# Designing a nanobody against a cupin domain

The target is an (S)-ureidoglycine aminohydrolase cupin domain-containing protein from Conexibacter arvalis, possibly just one domain of it. The site lies mostly on strands, with some adjoining loops, and mixes aromatic and charged residues.

Target sequence: MAMHRMETAGAALTPAGRKATTIAGDPVEAWTALYEDERVEVGVWECTPGSFTSHWDGRTESIHVISGEGTLIEEDGTRHELTPGALVVMPAGARGTWEIRETIVKSYTIVQSG

Starting nanobody: QVQLVESGGGLVQAGGSLRLSCAASGSFFSRLTMGWYRQAPGKQREVVATSSIGGGTKYADSVKGRFTISRDNDKNTVDLQMNNLKPEDTADYYCRAARIRPGGAEDDYWGQGTQVTVSS

Here is the predicted structure of the unmutated complex.
Amino acid sequence: MAMHRMETAGAALTPAGRKATTIAGDPVEAWTALYEDERVEVGVWECTPGSFTSHWDGRTESIHVISGEGTLIEEDGTRHELTPGALVVMPAGARGTWEIRETIVKSYTIVQSG
Amino acid sequence: QVQLVESGGGLVQAGGSLRLSCAASGSFFSRLTMGWYRQAPGKQREVVATSSIGGGTKYADSVKGRFTISRDNDKNTVDLQMNNLKPEDTADYYCRAARIRPGGAEDDYWGQGTQVTVSS
């Protein structure tokens, strides 16, 4: 099996549509997958300032923040600051709110439960 | 990119059975949440059954015990076995696929639908 590599700085990302769960602002996301199969997706994602909700039903996501600033907030109010160098894991079943103040760029790994 | 093609609709008498099938392509099938929805004339589209990524199933109360959703990973299909059909099951039936984005949002894909008519 071939190995996969990309530069995360300046990566060409595919724009996505509007987020249906937007609370505030007009956050716009884009991403690209470096690698994907039936169980795993790995890539780079960005999202512009705004606030929206998310869930991780059926999958665990690990993220590493490359640039930007924001907060990921759990349903109980627990806050996780998102700044360059932050490593955050959202286990399967997690639910939270993103508050993005400066466009966040992150690498991600998603593993399907199963 | 995800394409969905439904089949198996038709005319059936009350008490009868039908099996609907939805073929999915254009993405890894195991990464899709699949579901069957229906819309009767003059009504809003409603969920009938879902098959989550982790293998769990959910059913509308009106079909529990009569309908069964199932996946076939070799064929990349999701089927709806409909038993003990009733006239109120008459509707257009639609397949839905959802692909979950990084960061927790979903993209929805819909098939063109297949008509089920249940006569008295």

Numbering runs sequentially along each chain, not by an antibody scheme. All structures and effects on binding are a prediction model's estimates, not measurements. Each round mutates the incumbent, the best design so far, beginning with a nanobody that the model cannot place reliably.

## Round 1

Q: What does A to N at position 105, in CDR3, do?

A: Predicted affinity rises sharply, and a defined complex appears. N105 rests against target S54 and H55 and hydrogen-bonds to T21, H55 and the backbone of T53 and H55. Its own backbone bonds to H55 and R59. This design becomes the incumbent.

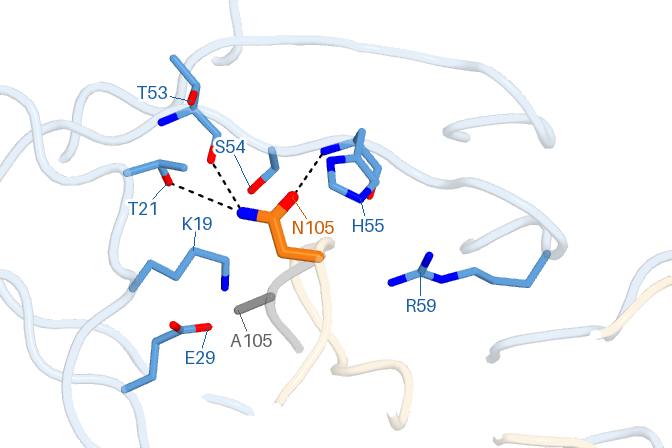
A to N at position 105, with the old side chain gray, the new one orange and target residues, including T21, T53 and H55, blue. Each close-up shows one of several predicted models, with close polar atoms joined by dashes; the discussion ignores those that don't recur across predictions.

## Round 2

Q: What about N to G at the same position, 105?

A: Predicted affinity holds about level, so N105 stays. Glycine keeps the backbone bonds to target H55 and R59, although the side-chain contacts go, as do binder E106's polar links to those residues. Asparagine and glycine both adopt backbone angles that alanine disfavors, so loop shape may matter more here than side-chain bonding.

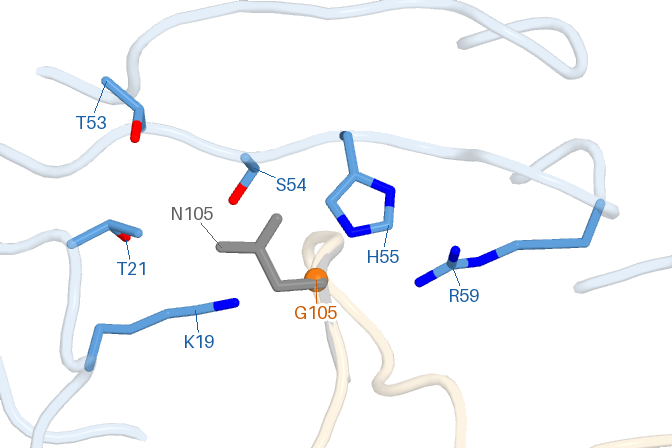
N to G at position 105, near target T21, H55 and R59.

## Round 3

Q: How does F to N at position 28, in CDR1, fare?

A: Little change in affinity is expected, and F28 remains. The ring lies against target E36, D37 and E38, whereas asparagine only grazes E36. That packing seems dispensable in this design.

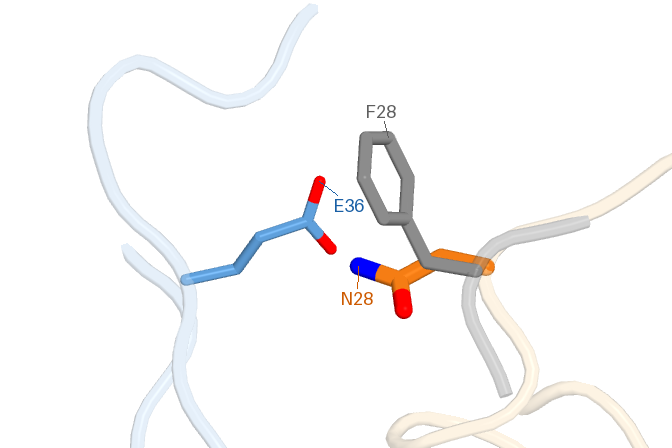
F to N at position 28 beside target E36, with the old binder overlaid on the new pose.

## Round 4

Q: What happens in CDR3 with P to W at position 102 and E to N at position 106?

A: The pair brings a large predicted loss, leaving no reliable pose. In the incumbent, P102 nestles among target W31, W45, Y108 and I110, while E106 hydrogen-bonds to H55 and forms a salt bridge with R59. Tryptophan may be too bulky, and asparagine lacks the charge, but their effects cannot be separated.

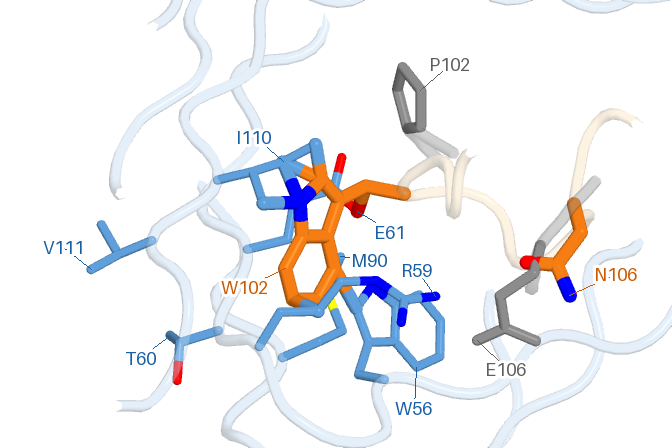
P to W at position 102 and E to N at position 106, with target W56, R59, E61 and I110.

## Round 5

Q: Does G to L at position 103, in CDR3, change anything?

A: It is expected to reduce affinity greatly, and the model no longer settles on a complex. The backbone of G103 hydrogen-bonds to target S54, E61 and W98. Such a close approach probably leaves too little room for leucine.

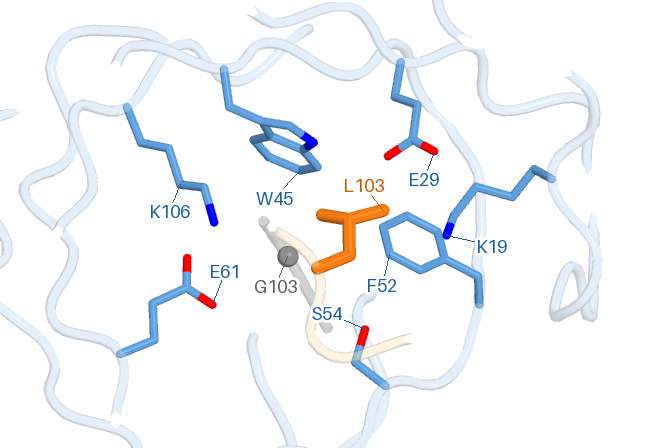
G to L at position 103, among target W45, S54 and E61.

## Round 6

Q: What follows from R to G at position 99 with G to T at position 104, both in CDR3?

A: Predicted affinity falls steeply, and the placement becomes uncertain. R99 forms salt bridges with target E36 and E41, which glycine cannot do. G104 bonds through its backbone to target K19, a geometry that branched threonine might strain. Either mutation could be responsible.

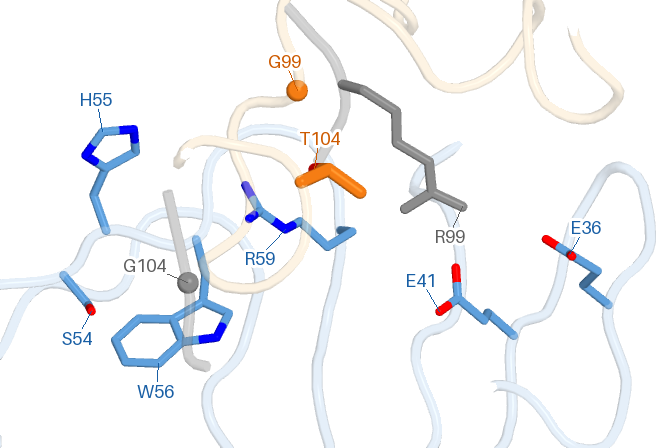
R to G at position 99 and G to T at position 104, overlaid on the earlier pose, with target E36, E41 and H55.

## Round 7

Q: And G to H at position 103?

A: The result is a large predicted loss, with no dependable pose. Histidine offers polar groups, yet fares like leucine. Size therefore seems the likelier obstacle where the binder's backbone meets target S54, E61 and W98.

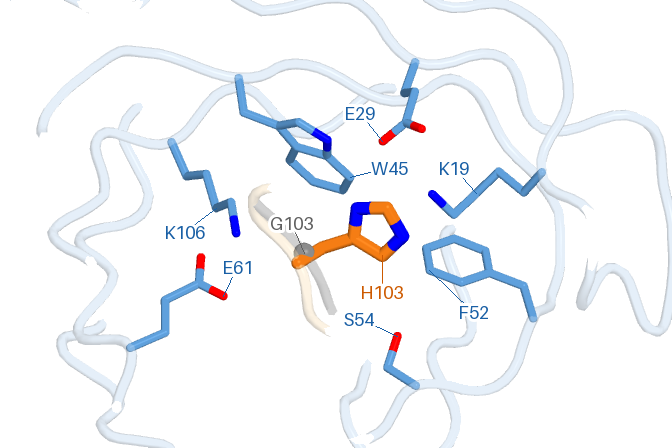
G to H at position 103, among target W45, S54 and E61.

## Round 8

Q: What does P to F at position 102 do by itself?

A: Predicted affinity drops heavily, and the binder loses its defined position. Phenylalanine might seem suited to target W31, W45, Y108 and I110, but this hydrophobic pocket apparently prefers proline's compact ring or fixed backbone. Replacing proline could thus also suffice to explain round 4.

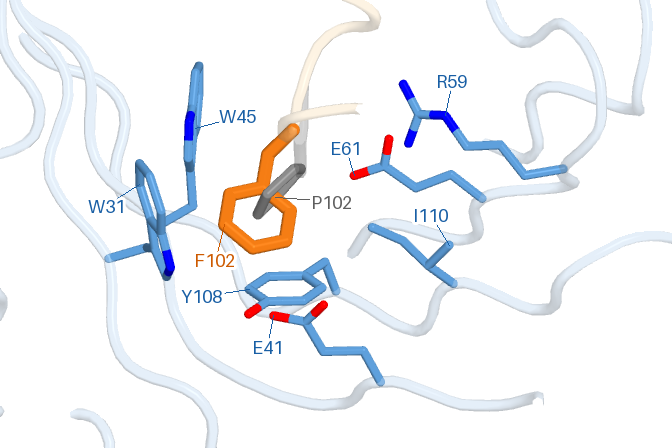
P to F at position 102, with target W31, W45, Y108 and I110.

## Round 9

Q: How does I to P at position 100, in CDR3, turn out?

A: It is expected to enhance affinity, and it joins the incumbent. Both residues lean on target R59, while binder R31 now also touches target E38 and Q112. Proline may stiffen CDR3 in a shape that seats the neighboring CDR1 better.

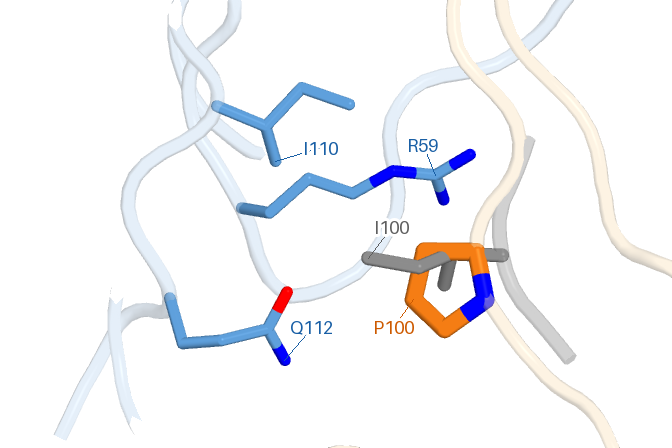
I to P at position 100, near target R59, I110 and Q112.

## Round 10

Q: What comes of S to R at position 30, in CDR1, with G to A at position 103?

A: This is a predicted gain, and both mutations carry forward. S30 bonded to the backbone of target E38; R30 lies against E38 and bonds to it through its own backbone. A103 keeps glycine's hydrogen bonds and adds contact with target W45 and W98, suggesting that a methyl group fits where larger groups do not.

Elsewhere, binder R31 settles against target E41, binder I53 reaches target G114, and P102's backbone bond moves from target W45 to K19. Neither mutation can be credited alone.

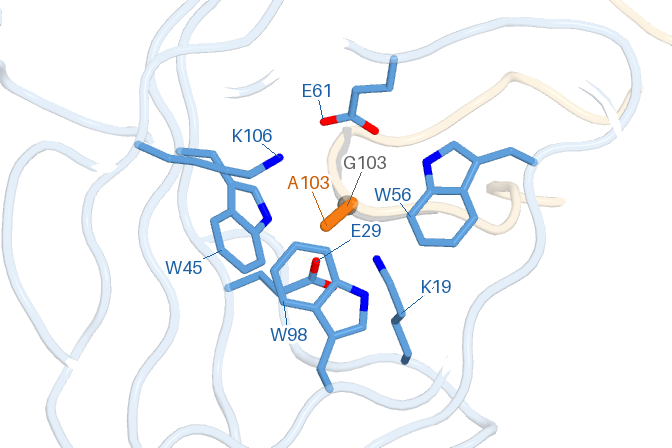
G to A at position 103, with target W45, E61 and W98.

## Round 11

Q: What about F to K at position 28 together with G to I at position 56, in CDR2?

A: Predicted affinity falls. K28 touches target E36 and D37 but loses E38, and binder I53 leaves target G114. Binder position 56 has no lasting target contact with either residue. This round alone cannot assign the loss.

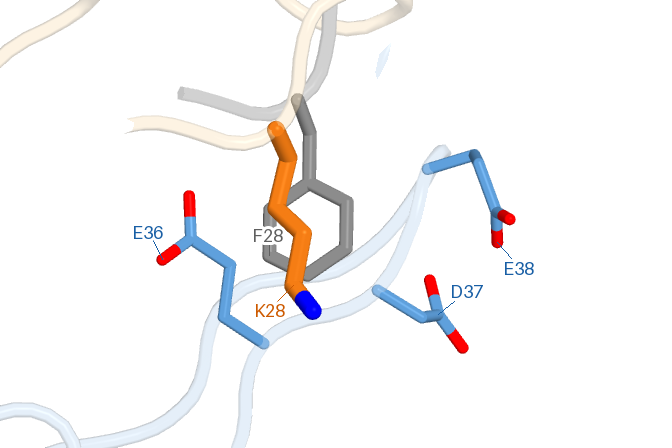
F to K at position 28, beside target E36, D37 and E38.

## Round 12

Q: What is the effect of R to A at position 101, in CDR3?

A: The predicted loss is large. R101 forms a salt bridge with target E29 and bonds to the backbone of A16, whereas alanine merely brushes K19, R59, E61 and I110. CDR1 shifts too: R30 gains a salt bridge with target E38, but R31 loosens from E41 and Q112. Arginine's reach and charge apparently outweigh any repulsion from nearby target K19.

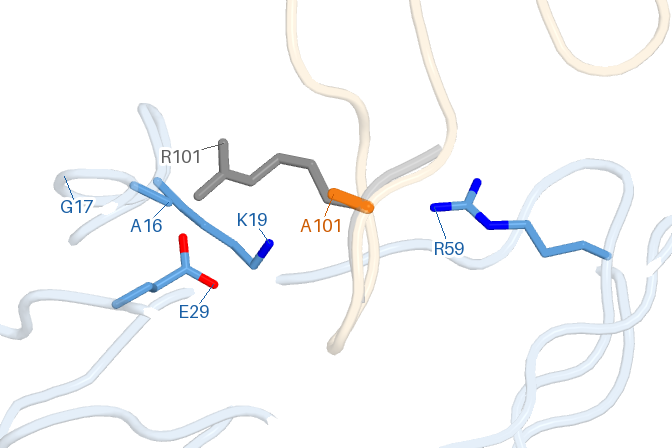
R to A at position 101, with target A16, K19 and E29.

## Round 13

Q: How does F to K at position 28 behave alone?

A: It is expected to reduce affinity, so round 11's loss does not require the CDR2 mutation. Lysine touches the same target residues as phenylalanine, E36, D37 and E38, without forming a salt bridge. Since asparagine was tolerated earlier, the contacts do not explain this result.

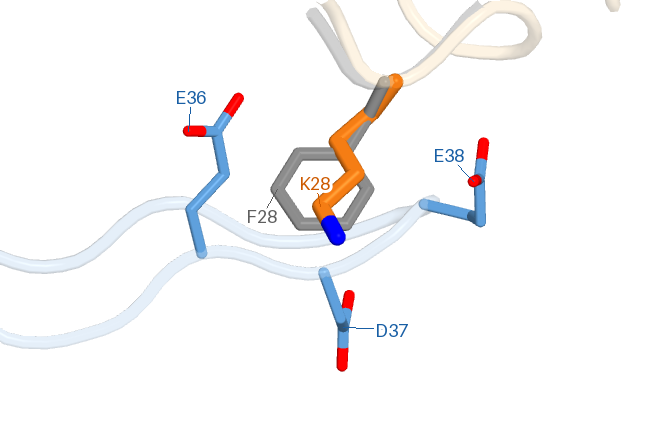
F to K at position 28, with target E36, D37 and E38.

## Round 14

Q: What if F to K at position 28 is combined with R to A at position 101?

A: Predicted affinity falls far below the incumbent's. K28 makes a backbone bond to target E36 but gives up E38, and A101 again lacks the links to target A16 and E29. Each mutation is unfavorable alone, and the one at 101 probably dominates.

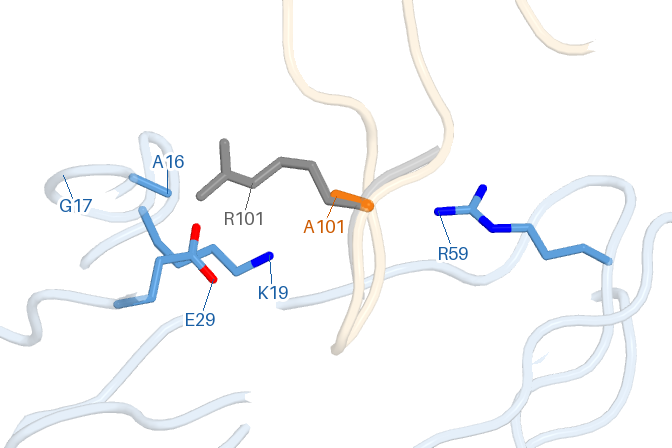
R to A at position 101, near target A16, K19 and E29.

## Round 15

Q: What happens with R to Q at position 31, in CDR1, and A to F at position 103?

A: A large predicted loss follows, with no trustworthy pose. Glutamine cannot reproduce R31's salt bridges to target E36 and E41, and phenylalanine probably crowds target W45 and W98. Crowding would match rounds 5 and 7, though neither mutation is isolated here.

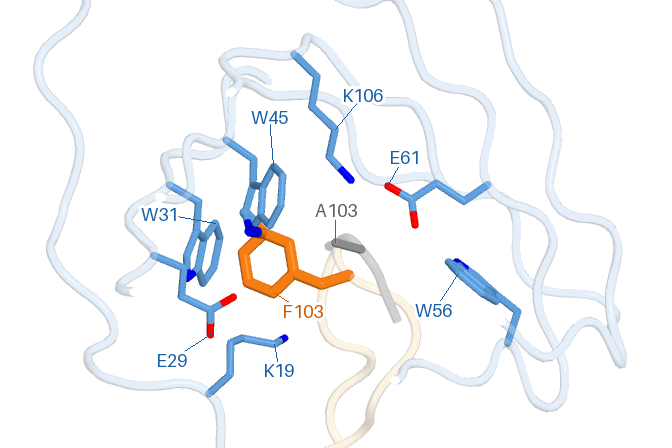
A to F at position 103, among target W31, W45 and E61.

## Round 16

Q: Does L to I at position 32, in CDR1, matter?

A: It is expected to reduce affinity greatly, although neither residue touches the target consistently. Binder R31 gains contact with target E36 and R39, R30 loses its backbone bond to E38, and binder I53 leaves target G114. Isoleucine branches closer to the backbone and may reshape CDR1, but the contacts hardly account for so large an effect.

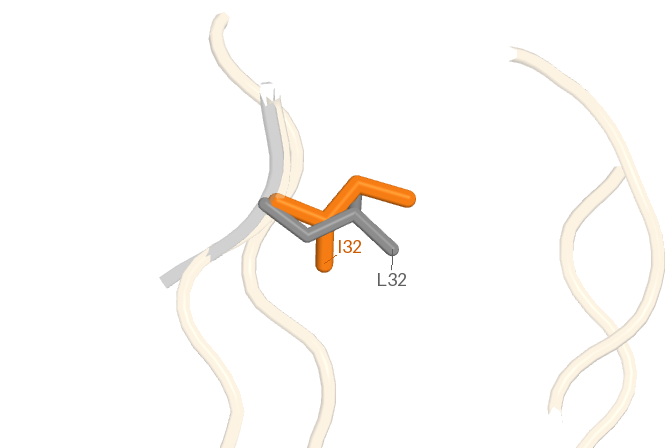
L to I at position 32, with no target residue near enough to draw.

## Round 17

Q: What results from R to L at position 31 with T to I at position 57, in CDR2?

A: The pair gives a predicted loss. L31 still touches target E38 and Q112 but lacks the salt bridges to E36 and E41, and a new one between binder R30 and target E38 does not make up the difference. Binder position 57 stays clear of the target, so the missing charge is the likelier cause, though unproven.

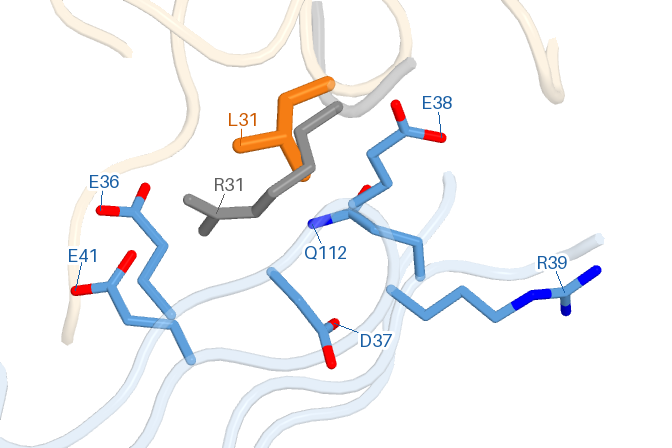
R to L at position 31, with target E36, E38, E41 and Q112.

## The resulting design

The best design comes from round 10. It carries S to R at position 30, I to P at position 100, G to A at position 103 and A to N at position 105. It has a well-defined modelled interface and a large predicted gain over the start.

Final nanobody: QVQLVESGGGLVQAGGSLRLSCAASGSFFRRLTMGWYRQAPGKQREVVATSSIGGGTKYADSVKGRFTISRDNDKNTVDLQMNNLKPEDTADYYCRAARPRPAGNEDDYWGQGTQVTVSS

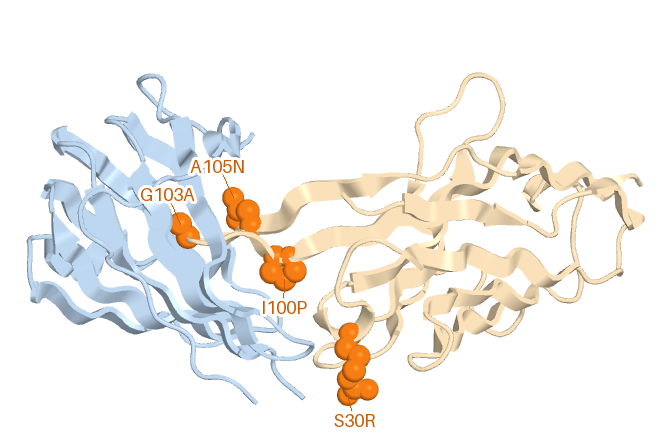
The whole final complex, with the target pale blue, the binder pale orange and side chains that differ from the start as orange spheres.

## What this target wants

The predictions favor a compact, well-shaped CDR3 at the heart of the interface. That means proline at 100, proline at 102 against target W31, W45, Y108 and I110, and alanine or glycine at 103, whose backbone meets target S54, E61 and W98. Asparagine or glycine suits 105, beside target H55.

Around this core, they favor well-placed charges, most clearly binder R101 reaching target E29. Binder R31 and R99 pair with target E36 and E41, and binder E106 with target R59. These residues, like binder R30 and G104, look worth keeping, although they were only changed alongside other mutations.

The predictions argue against bulky side chains at binder positions 102 and 103, alanine at 101 or 105, and lysine at 28 despite its acidic neighbors. They also favor leaving L32 alone, since even a conservative swap outside the contact surface can lower predicted affinity.